The target is PhnG, a protein of the phosphonate C-P lyase system, from unclassified Syntrophaceae.

Target sequence: MKQMPVAPGKPLPEYIMQMPERAVRKLLGLVPAEEISIVHGPQTGLVMMSALDSFEEEFYLGEVLVTEVEVEYAGCRGYGMVVGDDAIRAMARASVEAVGASSNRILRERMNRFLNAEAKKLEARRRKEDSLIARTRVDFETMKRT

Starting binder sequence: DLRAEFDEMVREAEEAGLSPEQMIQLLKRFAGYAAFKKDQALRAAGLDPLLRKKVTRDFMELLQAILTEYAKAPRRSQ

Predicted structure:
Amino acid sequence: MKQMPVAPGKPLPEYIMQMPERAVRKLLGLVPAEEISIVHGPQTGLVMMSALDSFEEEFYLGEVLVTEVEVEYAGCRGYGMVVGDDAIRAMARASVEAVGASSNRILRERMNRFLNAEAKKLEARRRKEDSLIARTRVDFETMKRT
Amino acid sequence: DLRAEFDEMVREAEEAGLSPEQMIQLLKRFAGYAAFKKDQALRAAGLDPLLRKKVTRDFMELLQAILTEYAKAPRRSQ
């Protein structure tokens, strides 16, 4: 019998951005559509995300395209703002927040179990990718000595 | 580690009781810093597609974390 921990270093909702779209849709599908209301959005916008006063280089990030949405579930608000044009992930983040604040413990726990399972898969994939990148760098440096 | 720097900065700012406006300005400054570090890393990666993918991935994840704190800032004052 194993209890799998929450993935270290990241809150569970952050994994929504890494999940494949069909997993995000499945997570959203845990919430009955008739029980959640849209308060605002989903809509895209631009957020200025830089300072212009870097004296080393005149350098700034500029405007970042975002998608935002606010929802209500059982009298509780949830807000999602994500990078890019991504209404479904904004909805998912908003819904997780609204359900998380609600009194519906069963649904909250179901959503968190789903997220934890996805987070474990994503962390395993990340470790494999990082290992491959590290091995490629070592091989490149070895070849340069020749 | 830029993510660790970011997380520490947010904790310190919260402990200091920064206003929503102060927090927003701090987050915007960190975003510019992160973008600068990302560009340095891309330059160092050259045309290596795996390294460039990793740099971009790490930056986009950090940007999302910054955006998440940006979205919270006005709501913290409520």
């Amino acid at each position: 019998m194993k209890q799998m921990p929450v993935a270290p270093g990241k809150p569970l909702p952050e994994y929504i951005m890494q999940m494949p779209e069909r997993a995000v849709r499945k997570l959203l599908g845990l919430v009955p559509a008739e029980e959640i209301s849209i308060v605002h959005g989903p809509q895209t916008g631009l957020v200025m995300m830089s300072a212009l006063d870097s004296f080393e280089e005149e350098f700034y990030l500029g405007e970042v395209l975002v998608t935002e949405v606010e929802v209500e579930y059982a009298g509780c608000r949830g807000y999602g703002m994500v990078v890019g044009d991504d209404a479904i992930r904004a909805m998912a983040r908003a819904s997780v927040e609204a359900v998380g604040a609600s009194s519906n413990r069963i649904l909250r726990e179901r959503m968190n179990r789903f997220l934890n399972a996805e987070a474990k898969k994503l962390e395993a994939r990340r470790r494999k990718e990082d290992s491959l990148i590290a091995r490629t760098r070592v091989d490149f440096e070895t070849m340069k000595r020749t | 580690d830029l993510r660790a720097e970011f997380d520490e900065m947010v904790r310190e700012a919260e402990e200091a009781g920064l206003s929503p406006e102060q927090m927003i300005q701090l987050l915007k400054r960190f975003a510019g810093y992160a973008a600068f570090k990302k560009d340095q890393a891309l330059r160092a990666a050259g045309l290596d597609p795996l390294l460039r993918k990793k740099v971009t991935r790490d930056f986009m994840e950090l940007l999302q974390a910054i955006l998440t704190e940006y979205a919270k800032a006005p709501r913290r004052s409520q």

Every structure and every statement about binding here comes from a computed prediction, not a measurement.

We begin with L26A/D48N, and the thing to know about this pair is that it is predicted to strengthen the interaction with the target. Binder position 26, in helix 2, has no lasting contact as leucine or alanine. In a binder loop, Asp48 has none either, while Asn48 just grazes the target's Thr136. So little contact hardly explains the gain, and we can't assign it to either replacement. This variant becomes the running best.

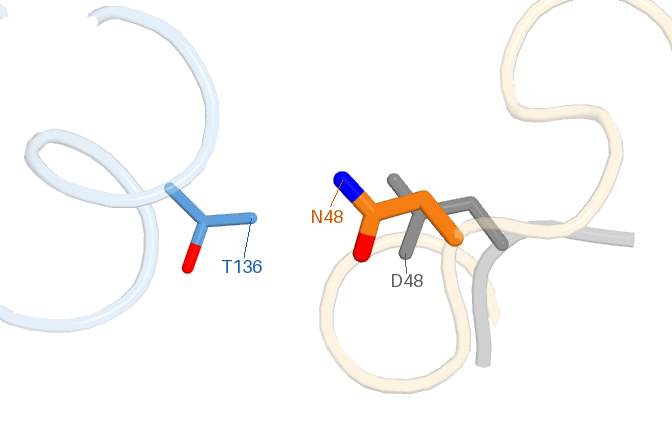
D48N beside the target's Thr136, with the old side chain in gray, the new one in orange and target residues in blue. Here and below, any dashes link polar atoms that lie close in one sampled model; the text counts only contacts that most of the models share.

Next comes N48H/F59Y, which is predicted to leave the binder holding the target far less tightly. In the running best, the binder's Asn48 and its helix 3 residue Phe59 only brush the target's Thr136 and Leu61, respectively. The variant has no reliable modeled placement, so there are no new contacts to inspect. A hydroxyl may be unwelcome beside a leucine, but the histidine could also be responsible. We keep neither.

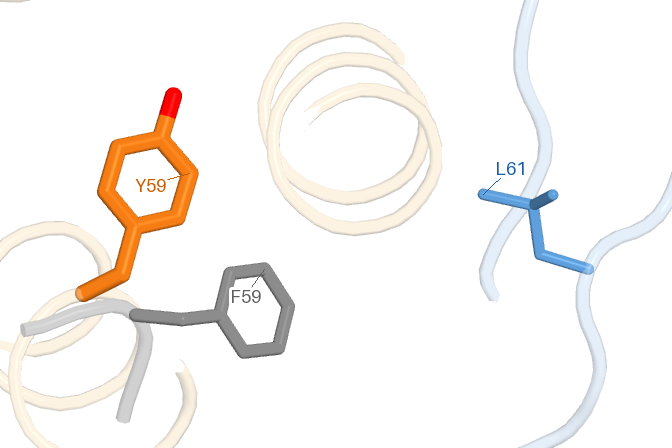
F59Y near the target's Leu61.

P74R, on its own, is predicted to improve binding. The binder's Pro74, late in helix 3, makes no persistent contact. Arginine there forms a salt bridge with the target's Glu68 and a hydrogen bond with its Tyr79, and the binder's Tyr70 gains packing against target Met81. The likely explanation is that a long, positive side chain reaches partners that proline cannot, and removing a proline may also steady the helix. We carry Arg74 forward.

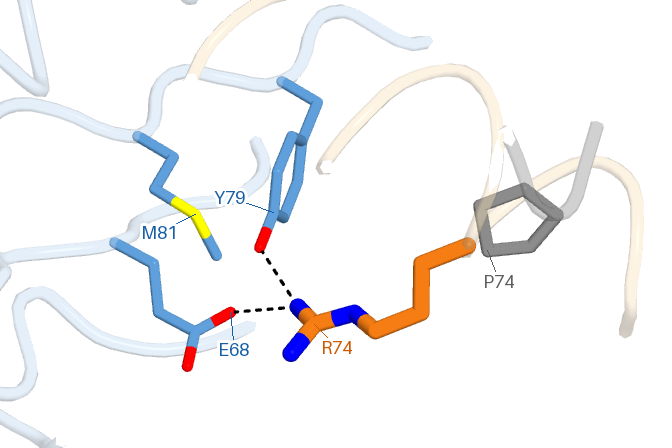
P74R with the target's Glu68, Tyr79 and Met81.

Once G32A/A35S/F59W/T68D is made, the binder is expected to grip the target about as tightly as the running best does. In binder helix 2, Ala32 settles against the target's Phe59, which glycine only skimmed, while Ser35 gives up alanine's packing on target Leu61. The binder's Trp59 lies against that leucine as phenylalanine did. Its Asp68 turns threonine's hydrogen bond with target Arg93 into a salt bridge, but sits near the negative target Glu14. Gains and losses may cancel, and the running best stays.

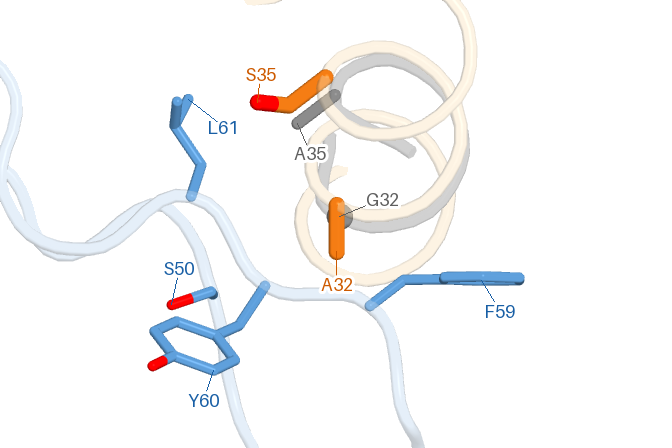
G32A and A35S with the target's Ser50, Phe59, Tyr60 and Leu61.

When K28D/L50W is modeled, the complex is destabilized. Lys28, in binder helix 2, rests on the target's Met49. Aspartate instead contacts target Ser50 and hydrogen bonds to its backbone. In binder helix 3, Leu50 lies against target Leu132, whereas tryptophan lies against Thr136. Both replacements give up a hydrophobic partner for a more polar one, which could account for the loss. Both are dropped.

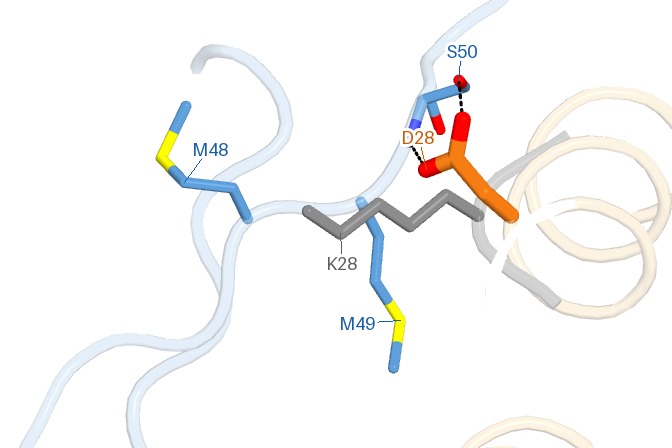
K28D with the target's Met48, Met49 and Ser50.

Following D1S/L27V/A35G/L47D, the binder is predicted to bind the target more tightly. Binder positions 1 and 47, in loops, and 27, in helix 2, have no stable target contact before or after. Gly35 keeps only a light touch on the target's Leu61, where alanine was packed against it. The contacts don't explain this gain, and no single replacement can take the credit. All four go into the running best.

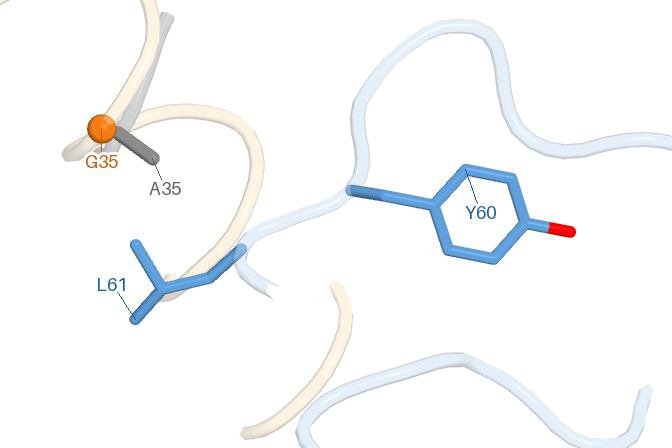
A35G with the target's Tyr60 and Leu61.

The thing to know about L63Y is that it greatly weakens the predicted interaction. Leu63, in binder helix 3, nestles against Val64 and Val83 on the target's strands. Tyrosine leaves both for target Leu61. The binder's Phe59 loses its own packing on that leucine, and its Phe36 loses the target's Phe59. I read this as a ring too large for the space by the valines, disturbing its neighbors as it turns elsewhere. Leu63 stays.

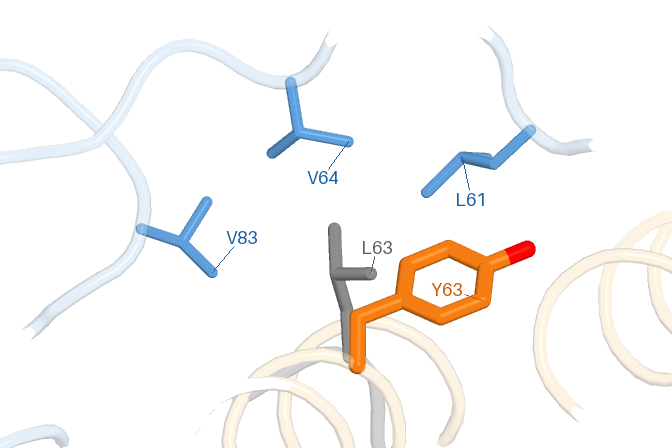
L63Y with the target's Leu61, Val64 and Val83.

A65I leaves the binder, by prediction, holding on about as tightly as the running best. Ala65, in binder helix 3, is at the edge of contact with the target's Glu14, and isoleucine packs against it. Meanwhile, the salt bridge from binder Glu61 to target Lys10 disappears. Extra hydrophobic bulk beside a charged residue seems to buy little, and we keep the alanine.

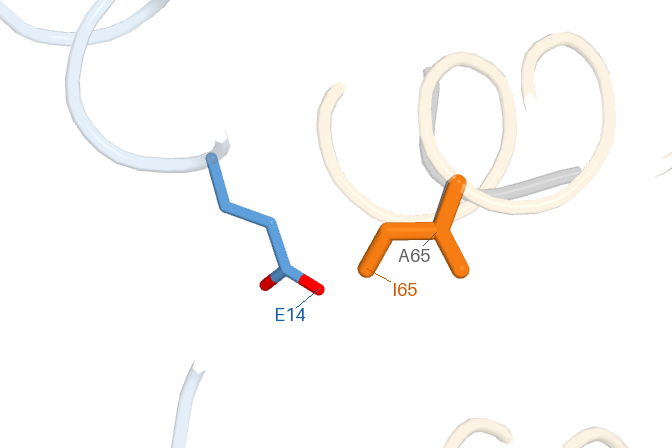
A65I beside the target's Glu14.

R3K/K28W is predicted to impair binding. In binder helix 1, Arg3 has a salt bridge with the target's Glu14, which lysine trades for a hydrogen bond to the backbone of target Gly9. In the running best, the binder's Lys28 lies along target Met49 and Ser50 and hydrogen bonds to the Met48 backbone. Tryptophan keeps the packing and adds target Val47, but loses that bond. The binder's Ala31, Phe36 and Phe59 also lose their packing, so the large ring may be unsettling the fit, though the lost salt bridge could matter too. Neither replacement is kept.

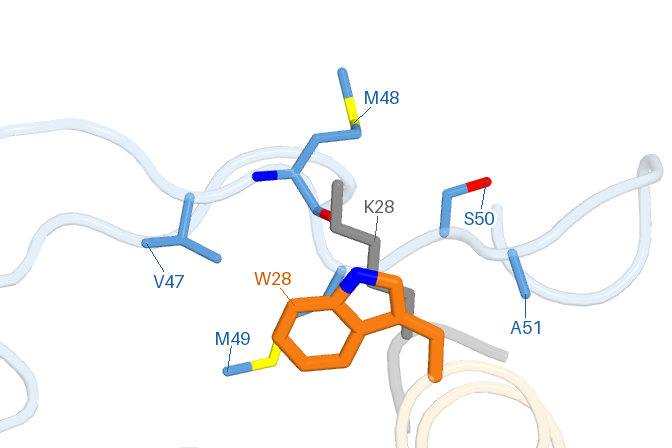
K28W with target residues Val47 through Ala51.

Once K28D/F59Y is made, the binder is expected to grip more loosely than the running best does. Its Asp28 contacts the target's Met49 and Ser50 and hydrogen bonds to the serine, but the bond to the Met48 backbone is gone. The binder's Tyr59 loses phenylalanine's hold on target Leu61, and its Phe36 comes away from target Phe59, although its Leu67 picks up target Val47. Each replacement has now appeared in two variants predicted to be weaker, but never alone, so we can't divide the blame. The running best is unchanged.

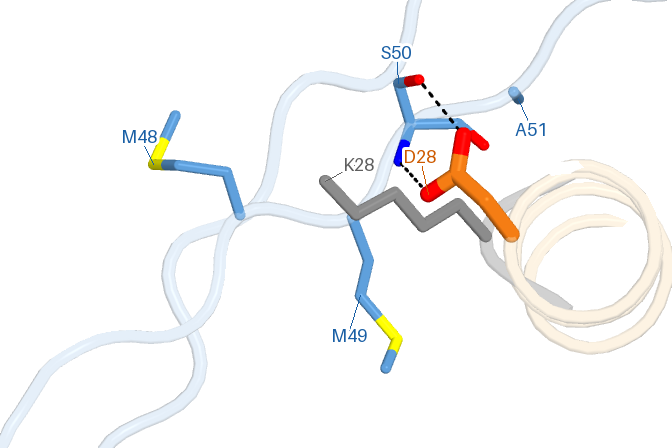
K28D with the target's Met48, Met49, Ser50 and Ala51.

When K28H/Q64K is modeled, the complex is strongly destabilized. The binder's His28 preserves the bond to the target's Met48 backbone and the packing on Met49, though not on Ser50. More changes in binder helix 3. There Gln64 packs against target Met17, Val82 and Val83 and hydrogen bonds to the backbone of Met81 and Val83. Lysine keeps only Met17, adding a bond to its backbone, and binder Leu63 loses target Val83. Glutamine's amide can both donate and accept hydrogen bonds, while lysine's amine only donates. That makes Q64K the likelier culprit, although it isn't isolated. We discard both.

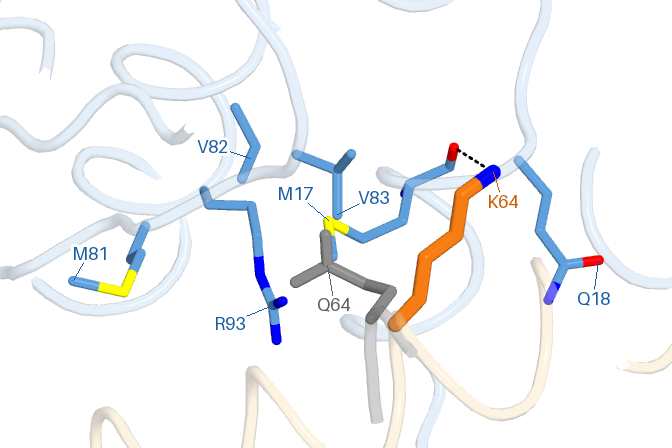
Q64K with the target's Met17, Gln18, Met81, Val82, Val83 and Arg93.

Following L67P, predicted binding is far weaker. Leu67, in binder helix 3, sits on a hydrophobic patch formed by the target's Val66, Met81, Val82 and Val83. With proline, no trustworthy arrangement of the complex emerges. Proline would presumably fill that space poorly, and it lacks the backbone NH that a helix needs. Leucine remains.

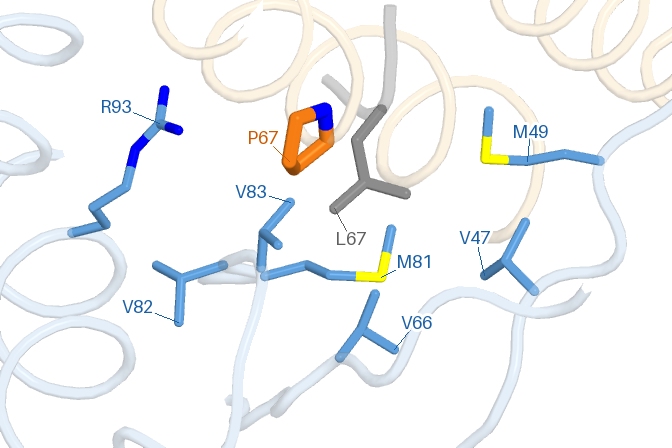
L67P with nearby target residues, including Val66, Met81, Val82 and Val83.

The thing to know about Q25R/L51E is that it leaves the predicted interaction about where it was. Gln25, in binder helix 2, skims the target's Ala51 and Leu52, while arginine forms a salt bridge with target Asp53. Leu51, in binder helix 3, skims target Ile133 and Arg137, while glutamate pairs with that arginine. These new bridges may earn little because water competes well for charges at the rim of an interface. The pair is not adopted.

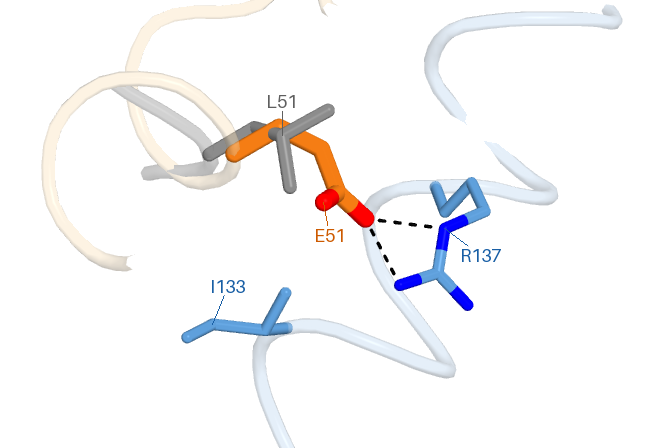
L51E with the target's Ile133 and Arg137.

L67Y is predicted to leave the binder holding the target much less tightly. Compared with leucine, the binder's Tyr67 loses target Val82 but adds Val47, Met49 and Val64, with a hydrogen bond to the Val47 backbone. Elsewhere, binder Lys28 loses its bond to the target's Met48 backbone, and binder Gln64 stops packing on target Val83. So touching more residues need not mean a better fit. Taken with the proline result, this suggests a site that suits leucine's size and shape, and Leu67 stays.

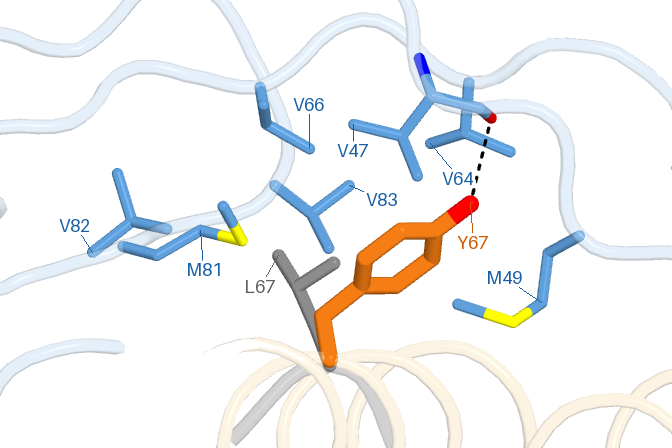
L67Y with the target's Val47, Met49, Val64, Val66 and Met81 through Val83.

G32A/E61Q/I66K/L67W is predicted to impair binding severely. No dependable complex emerges, so we can only consider what is replaced. The binder's Gly32 lightly touches target Phe59, Tyr60 and Leu61, its Glu61 bridges to target Lys10 and Arg126, and its Ile66 rests on target Met49. The variant removes the charge behind those bridges, puts a charge beside the methionine, and brings a large ring to the site of binder Leu67. Any of these could hurt, while G32A appeared earlier in a roughly neutral combination. None is carried forward.

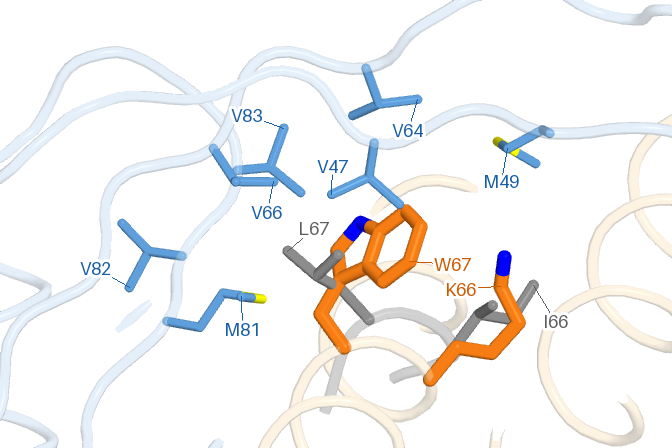
L67W and I66K with nearby target residues, including Met49, Val66, Met81 and Val83.

Once R57K/M60Q/A65E/R75L is made, all in helix 3, the binder is expected to grip far more loosely than the running best does. Its Arg57 bridges to the target's Glu129 and Asp130 and lies against Arg126 despite their like charges, whereas lysine scarcely reaches Glu129. Binder Gln60 loses methionine's faint contact with target Val83. Binder Glu65 gains a salt bridge with target Arg93 but presses against the negative Glu14. Binder Leu75 keeps arginine's packing on target Tyr79 but cannot pair with Glu97. The whole binder shifts, and its Lys28 and Ala31 leave target Met49, with the lysine bonding to Ser50 and Leu52 instead. The lost salt bridges are a plausible cause, and we keep none of the four.

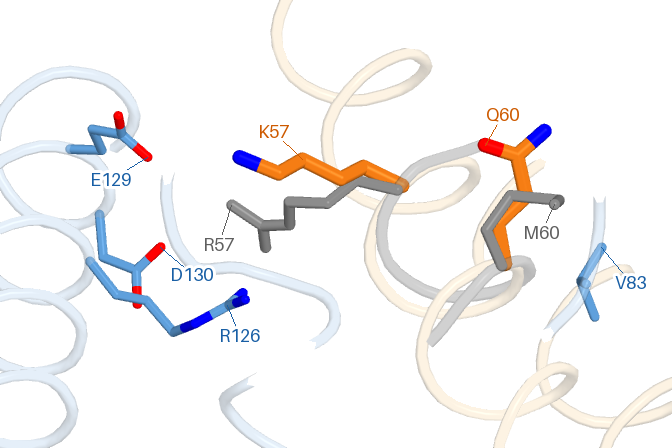
R57K and M60Q with the target's Val83, Arg126, Glu129 and Asp130.

The best design overall therefore carries D1S/L26A/L27V/A35G/L47D/D48N/P74R. It has a confidently modeled interface and is predicted to bind far better than the starting binder.

Final binder sequence: SLRAEFDEMVREAEEAGLSPEQMIQAVKRFAGYAGFKKDQALRAAGDNPLLRKKVTRDFMELLQAILTEYAKARRRSQ

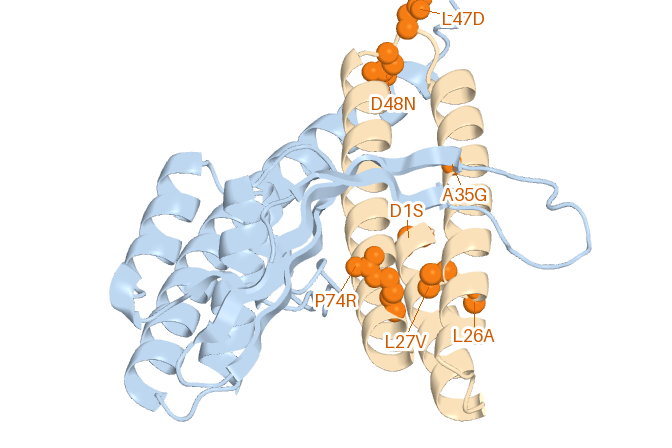
The final complex, with the target in pale blue, the binder in pale orange and the side chains that differ from the start as orange spheres.

So what does this target want? The predictions favor a binder helix laid against its hydrophobic strands, with leucines at binder positions 63 and 67 covering target Val64, Val66 and Met81 through Val83. Between them, the amide of binder Gln64 bonds to the target backbone. Around that core, the best design has hydrophobic side chains at Phe36, Phe59, Ile66 and Tyr70, against the target's Phe59, Leu61, Met49 and Val47, respectively. The binder's Lys28 supplies both packing and a backbone hydrogen bond, and every variant replacing it is predicted to be weaker, though always alongside another replacement.

Farther out, the predictions favor matched charges. The clearest case is arginine at binder position 74, reaching target Glu68 and Tyr79. On the evidence of combined replacements, they also favor keeping binder Arg57 for target Glu129 and Asp130, binder Arg75 for target Glu97, and binder Glu61 for target Lys10 and Arg126. They argue against tyrosine at binder position 63, against proline or large rings at 67, and against assuming that an extra contact or salt bridge will help, especially when it disturbs the packing already there.